# Interface mutations in a minibinder against a DUF1450 protein

The binding site on this DUF1450 domain-containing protein from Paenibacillaceae mixes aromatic rings and exposed backbone with lysine and arginine side chains. A binder has to cover the nonpolar surface while compensating the polar groups it takes out of water. The binder here is a helical miniprotein of 82 residues. All structures and binding effects described come from computation, not experiment.

Target sequence: MANDIRICDKCRYIRVKTLLPKLKKLAPDADIRVGCKNYCGPCSRKAFIYVNGRYVTAQTEDEAVAKAKAFIKP

Starting binder: SVNRLIDAIMRLAKQGRRDEVVRRARRFADDPNASEDDLYEVSMNLMEAMIPSESEQSRFASKYGLDARIFLRGLIDFVAAQ

Predicted complex (target, then binder):
């Protein structure tokens, strides 16, 4: 039903303060969870967003948001 | 794009077809043209599909370096040994 979005508050290539508004704009009704997976290797090199059972990765926060759009349910 | 591979991995994982998941992921990991972004994207989704415990995901991730192909190969070996 609602979009299920998860982000990490320890990831080096995203900032929760800037990412949350972008995701709310993209999916206003999403259930957005913030939690660290202690995934320091890849998180030190890429931005990650979990959306509806899928991880997307990108070099930047904005690229990751753009990729996540493909997996947002209408 | 790796979307079709990831879709197949998710479907096969739900069916319990671990050997097929491993075979498909190894073929991709051996592709010299696979990009760093694609290697990491496949890795994250393979881990989500095949390793349900967050603590195991974290423990695995802390053991490997930042090379995306090495990371994916190590993950495939871990999944295959389950």
């Amino acid at each position: 039903m609602a979009n299920d979005i998860r982000i990490c508050d320890k990831c080096r290539y995203i900032r929760v303060k800037t990412l949350l508004p972008k995701l709310k704009k993209l999916a206003p009704d999403a259930d957005i969870r913030v939690g660290c997976k202690n995934y320091c290797g890849p998180c030190s090199r890429k931005a990650f967003i979990y959306v509806n059972g899928r991880y997307v990765t990108a070099q930047t926060e904005d690229e990751a948001v753009a990729k996540a759009k493909a997996f947002i349910k209408p | 794009s790796v979307n079709r591979l990831i879709d197949a991995i998710m479907r096969l994982a739900k069916q319990g077809r671990r050997d097929e998941v491993v075979r498909r992921a190894r073929r991709f990991a051996d592709d010299p043209n696979a990009s760093e972004d694609d290697l990491y994207e496949v890795s994250m989704n393979l881990m989500e599909a095949m390793i349900p415990s967050e603590s195991e995901q974290s423990r695995f991730a802390s053991k490997y370096g930042l090379d995306a192909r090495i990371f994916l190969r190590g993950l495939i070996d871990f999944v295959a040994a389950q």

Each variant is made from, and compared with, the best design up to that point, called the parent. Mutations always refer to the binder.

## E41N

Glu41, in binder helix 3, hydrogen-bonds to the backbone and side chain of target Thr57 and forms a salt bridge with target Lys67. Predicted affinity after E41N stands below that of the parent, and the mutation is dropped. Asn41 merely rests against Thr57. The shorter, neutral amide probably cannot reach the same hydrogen-bonding partners, and it offers the lysine no opposite charge.

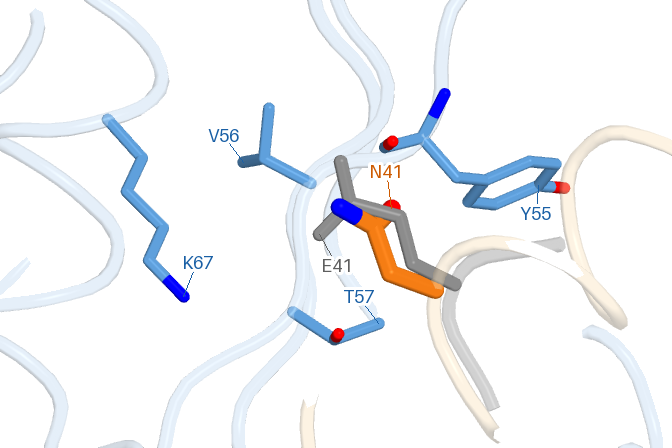
E41N near target Thr57 and Lys67, with the old side chain in gray, the new one in orange and target residues in blue. Throughout, dashed lines are the polar contacts of just the one model drawn; some don't hold up in repeat predictions, and the text doesn't count them.

## E48A

Glu48, further along helix 3, lies against target Tyr50 and Tyr55. The E48A variant is modelled to bind about as tightly as the parent, which is retained. Ala48 still touches Tyr55 but no longer reaches Tyr50, suggesting that the outer part of the glutamate brings little net benefit.

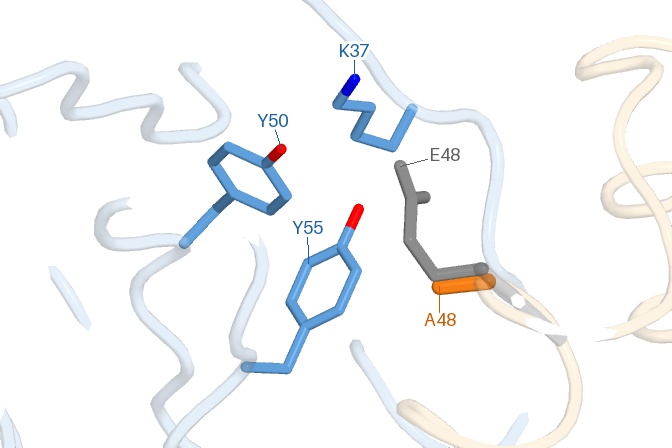
E48A with target Lys37, Tyr50 and Tyr55.

## M10E+S43A

Met10, in binder helix 1, only grazes target Gly53, and Ser43, in helix 3, has no consistent contact with the target. With M10E+S43A in place, predicted binding stays level, and neither mutation is kept. Glu10 forms a salt bridge with target Arg54, while Ala43 stays out of the interface. That arginine already pairs with binder Asp7, so another acid may add little, although the mutations are not assessed separately.

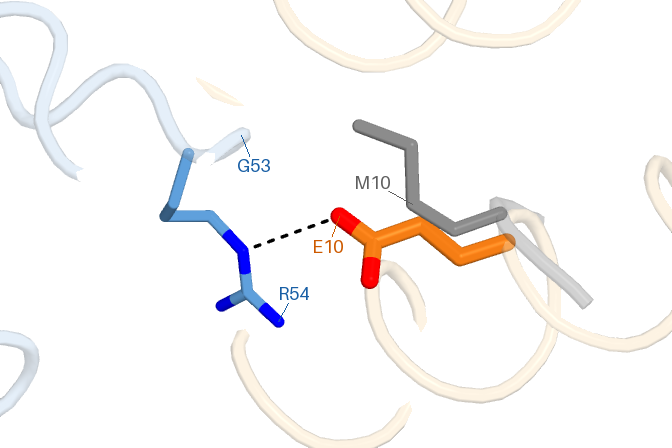
M10E beside target Gly53 and Arg54.

## S58A

Ser58, in binder helix 4, hydrogen-bonds to the backbone of target Lys37. Carrying S58A, the binder improves in predicted binding and becomes the new parent. Ala58 gives up the hydrogen bond and sits lightly against the target loop of Lys37, Asn38 and Tyr39. Elsewhere, binder Glu41 gains contact with target Val56. The serine's bond may not have repaid the cost of stripping water from its hydroxyl, and alanine also favors a helix more strongly.

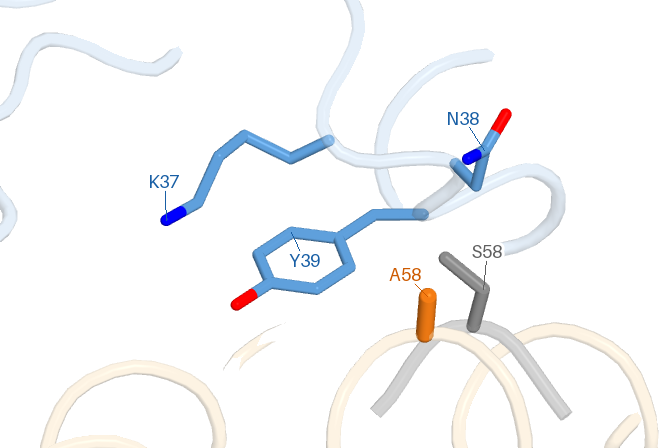
S58A alongside target Lys37, Asn38 and Tyr39.

## F60I

Phe60, also in helix 4, makes no lasting contact with the target. Judged against the parent, F60I confers greatly improved binding in the model, and it is carried forward with S58A. Ile60 has no regular target partner either, so direct contacts do not explain the gain. However, binder Ala61 now meets target Pro42, and binder Leu66 forms a backbone hydrogen bond with target Arg45. The smaller side chain may let helix 4 and the following loop settle more closely onto the target.

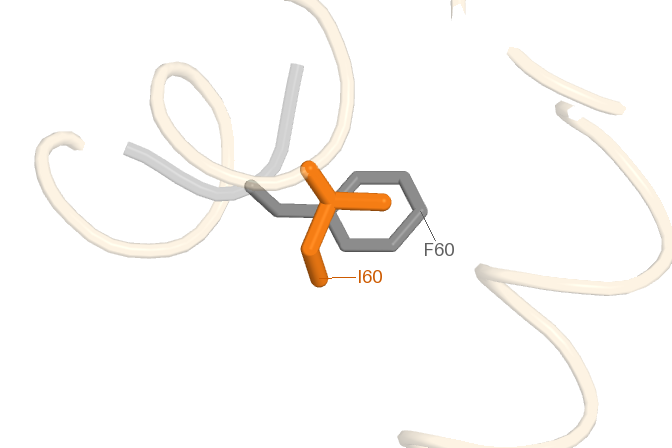
F60I, with no target residue near enough to be drawn.

## Y40E

Tyr40, in binder helix 3, nestles among target Pro42, Arg45, Lys46 and Phe48. Predicted affinity for the Y40E variant goes down, so the tyrosine stays. Glu40 keeps the Pro42 contact and forms salt bridges with Arg45 and Lys46, but loses Phe48. Among other shifts, binder Glu36 loses its own salt bridge to target Lys46. The new acid seems to compete for partners that are already paired while giving up the ring's broad packing surface.

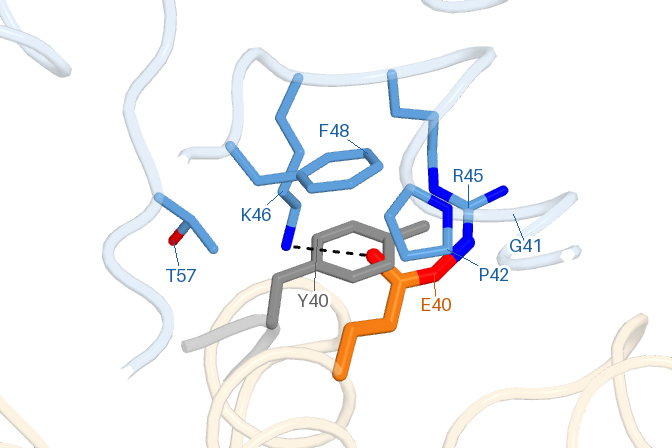
Y40E among target Pro42, Arg45, Lys46 and Phe48.

## Y40L

Y40L places a branched aliphatic side chain where the same tyrosine meets target Pro42, Arg45, Lys46 and Phe48. Computed affinity stands far below that of the parent, and the variant is set aside. Leu40 touches Pro42 and Lys46 but neither Arg45 nor Phe48. Hydrophobicity alone appears insufficient: leucine lacks the ring's reach, and also the charge that may partly compensate in the glutamate variant.

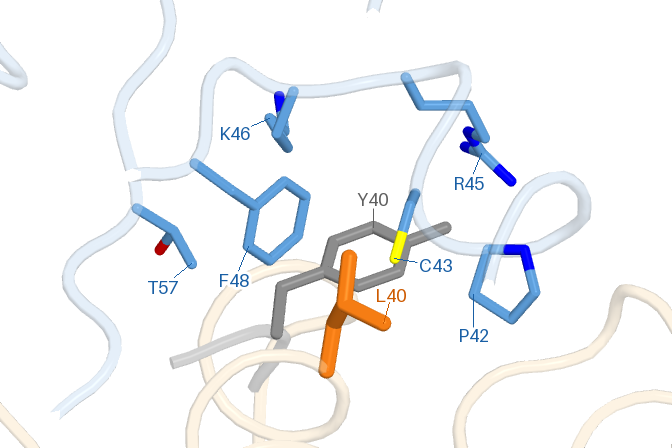
Y40L with target Pro42, Arg45, Lys46 and Phe48.

## I6E+D7E

In binder helix 1, Ile6 leans on target Arg54 while Asp7 forms a salt bridge with it. The I6E+D7E variant is predicted to be a much looser binder than the parent and is discarded. Glu6 takes over the salt bridge, leaving Glu7 only marginally in contact. Binder Asn3 loses its hydrogen bonds to the arginine, and binder Tyr40 parts from target Phe48. The original mix of nonpolar and polar groups probably holds the arginine better than added charge does, but the loss cannot be assigned to either mutation alone.

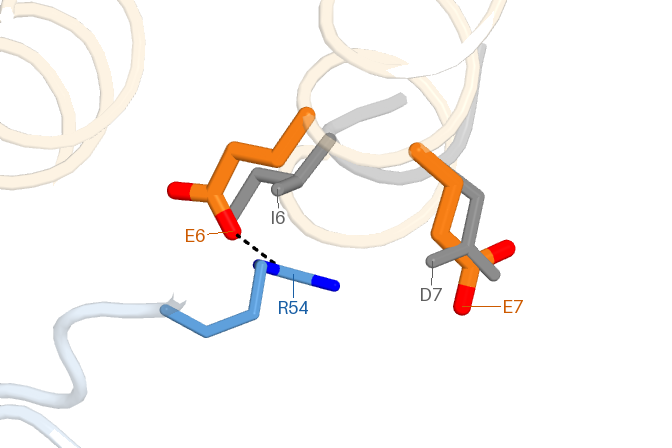
I6E+D7E around target Arg54.

## Y40W

Y40W enlarges the binder ring that lies among target Pro42, Arg45, Lys46 and Phe48. With tryptophan in place, predicted binding falls, and the parent is retained. Trp40 contacts target Gly41 and Pro42 but leaves the tyrosine's other partners, and binder Glu36 again loses target Lys46. The bulkier indole apparently sits differently in this space. Glutamate, leucine and tryptophan all forfeit the Phe48 contact, which suggests that tyrosine's particular shape matters.

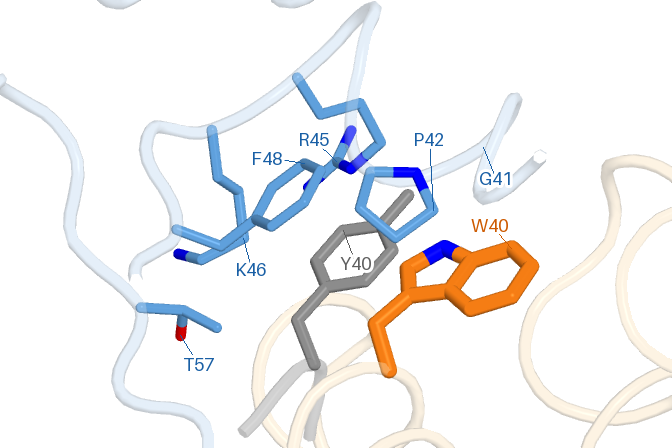
W replacing Y at binder position 40 (Y40W), near target Gly41, Pro42, Arg45, Lys46 and Phe48.

## E41L

In the current parent, Glu41 touches target Val56 and Thr57, hydrogen-bonds to the Thr57 backbone and pairs with target Lys67. Carrying E41L, the binder is severely impaired in modelled binding, so the glutamate is kept. Leu41 lies along target Tyr55, Val56 and Thr57 without any polar bonds, and binder Asn3 loses its hydrogen bonds to target Arg54. Together with E41N, this points to a need for the carboxylate. Leucine may cost more because it covers polar groups that it cannot satisfy.

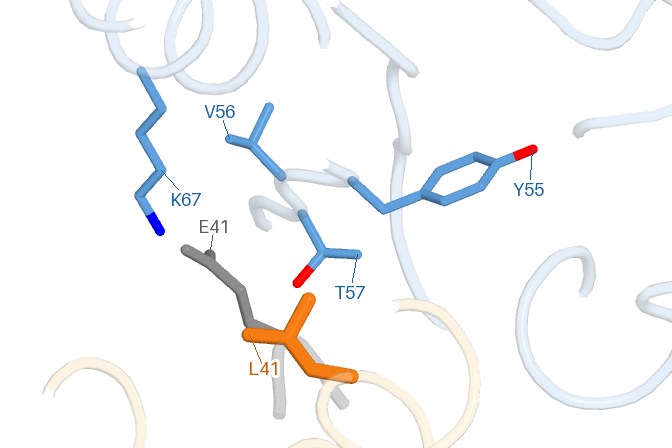
E41L next to target Tyr55, Val56, Thr57 and Lys67.

## N45E

Asn45, in binder helix 3, rests against target Tyr55 and hydrogen-bonds to its backbone. Relative to the parent, N45E confers sharply diminished predicted binding and is not adopted. The variant cannot be placed reliably on the target, so its contacts are unknown. One possibility is that the asparagine donates a hydrogen bond to a backbone carbonyl, which the longer, negatively charged glutamate cannot do.

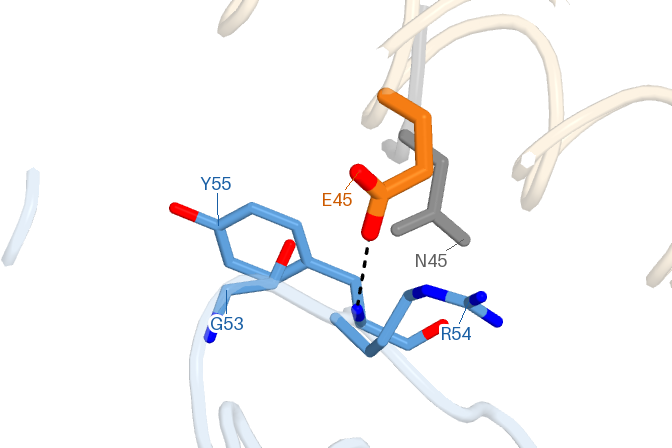
N45E with target Gly53, Arg54 and Tyr55.

## L66E+G74A

Leu66, in a binder loop, touches target Gly41 and makes a backbone hydrogen bond with target Arg45, whereas Gly74, in helix 5, has no persistent target contact. Predicted affinity for L66E+G74A stays about the same, and the parent is unchanged. Glu66 keeps the Gly41 contact without the hydrogen bond, and Ala74 gains no partner. Both positions may be tolerant, or a helix-favoring alanine may offset a loss in the loop.

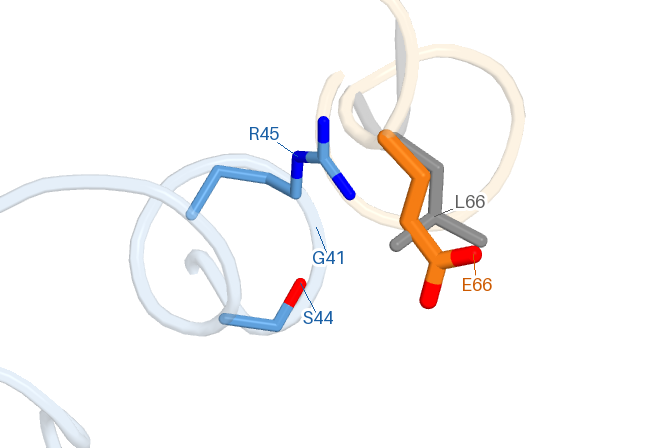
L66E near target Gly41, Ser44 and Arg45.

## F71V

Phe71, in binder helix 5, lies against target Pro42. Expected affinity after F71V stands far below that of the parent, and the phenylalanine is retained. Val71 no longer reaches the target, and binder Glu36 loses its hold on target Lys46. Aromatic rings pair well with proline, and the much smaller valine probably leaves a gap that may also unsettle the binder's own packing.

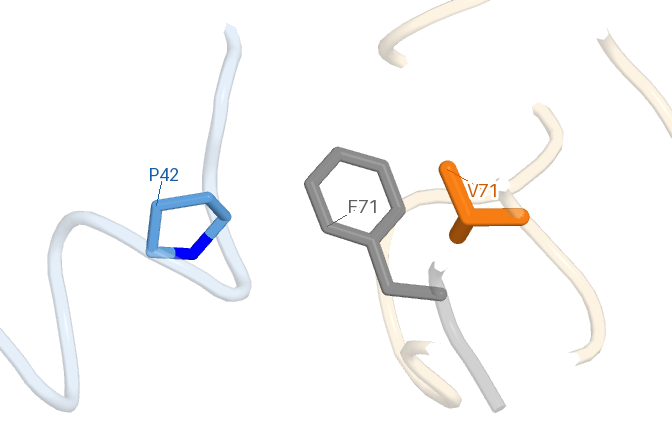
F71V and target Pro42.

## A61L

Ala61, in binder helix 4, fits against target Tyr39 and Pro42. The A61L variant is computed to bind much more loosely than the parent and is dropped. Leu61 retains Tyr39, but both it and binder Phe71 lose contact with Pro42. The space seems suited to a methyl group, so that a larger side chain wedges the surfaces apart.

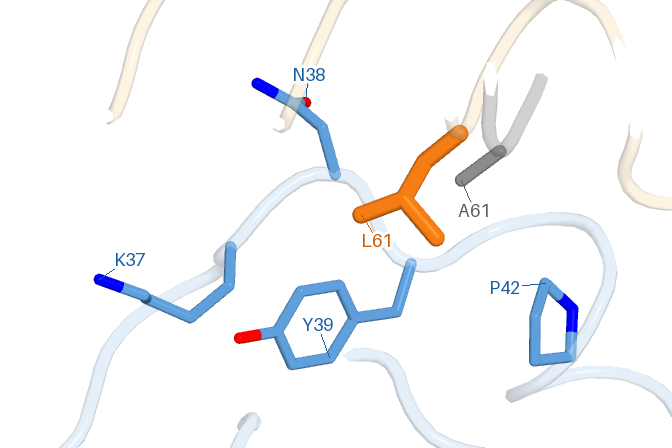
A61L beside target Lys37, Asn38, Tyr39 and Pro42.

## Q57K+L75A

Gln57, in binder helix 4, touches and hydrogen-bonds to target Tyr39, while Leu75, in helix 5, has no stable target contact. With Q57K+L75A in place, predicted binding rises, and this variant becomes the parent. Lys57 lies against Tyr39 without the hydrogen bond, and Ala75 stays outside the interface. The contacts offer no clear explanation. Lysine can interact favorably with an aromatic ring, and alanine might ease packing within the binder, but neither mutation can be credited on its own.

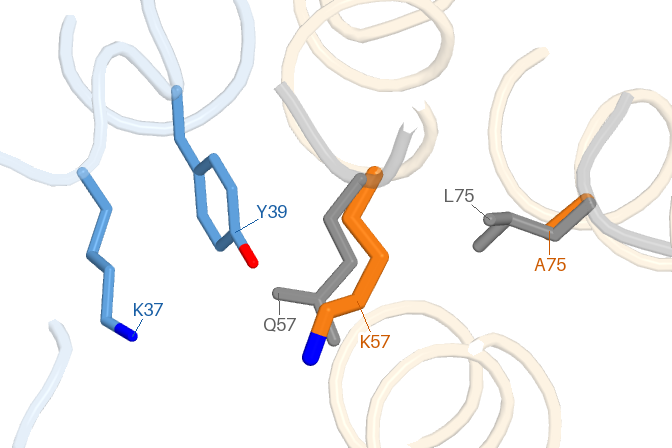
Q57K+L75A with target Lys37 and Tyr39.

## E48H

In this parent, Glu48 only brushes target Tyr50, Gly53 and Tyr55. Carrying E48H, the binder is essentially unchanged in predicted binding, so the mutation is not taken up. His48 settles against both tyrosines and hydrogen-bonds to the Gly53 backbone. As with E48A, a change in contacts has little effect, suggesting that this position contributes little overall.

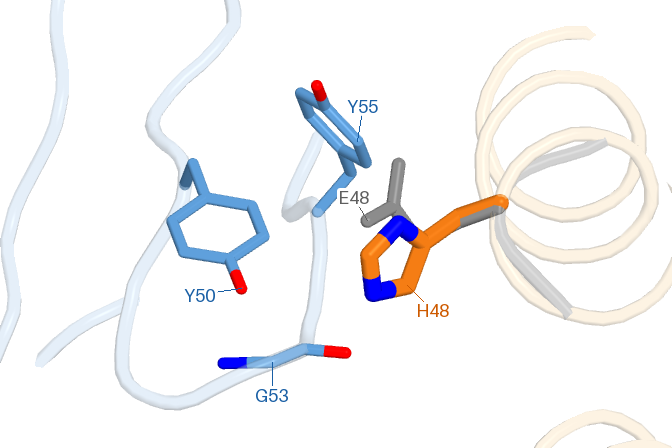
E48H near target Tyr50, Gly53 and Tyr55.

## Q57K+S58A+F60I+L75A

The best design overall carries Q57K+S58A+F60I+L75A. Its interface is modelled with confidence, and it is predicted to bind far better than the starting design.

Final binder: SVNRLIDAIMRLAKQGRRDEVVRRARRFADDPNASEDDLYEVSMNLMEAMIPSESEKARIASKYGLDARIFLRGAIDFVAAQ

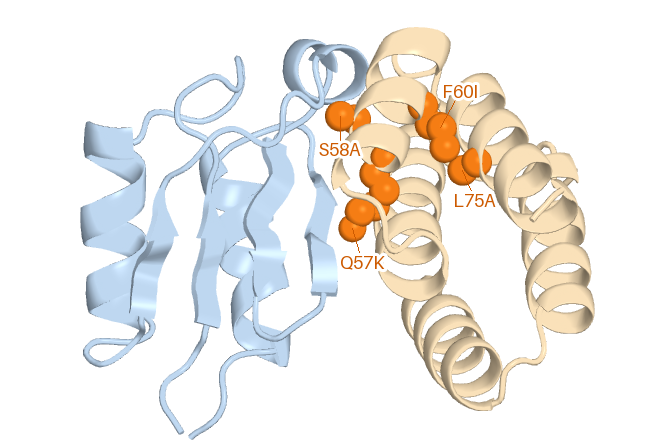
The final complex, with the target in pale blue, the binder in pale orange and the side chains that differ from the start as orange spheres.

## What the predictions favor at this site

The predictions favor an interface built around binder helix 3. Position 40 prefers tyrosine, which spans target Pro42, Arg45, Lys46 and Phe48, over an acid, an aliphatic chain or a larger ring. Position 41 prefers a glutamate that reaches the target's Thr57 backbone and Lys67, and position 45 a neutral amide facing the backbone of target Tyr55. On helix 1, Asn3, Ile6 and Asp7 are best kept together around target Arg54.

Near target Tyr39 and Pro42, fit appears decisive. The models favor an aromatic ring at binder position 71, alanine at 58 and 61, and isoleucine over phenylalanine at 60, just outside the interface. Binder Lys57 and Ala75 are favored as a pair. Position 48 tolerates both substitutions tried, and the paired changes at 10 and 43, and at 66 and 74, are about neutral.

The changes to avoid are adding bulk at binder position 61, shrinking 71 and removing the polar bonds that 41 and 45 make to the target's strand. Although the site is rich in basic residues, no variant that adds an acid improves predicted binding, so a well-fitted side chain should not be traded for a salt bridge alone.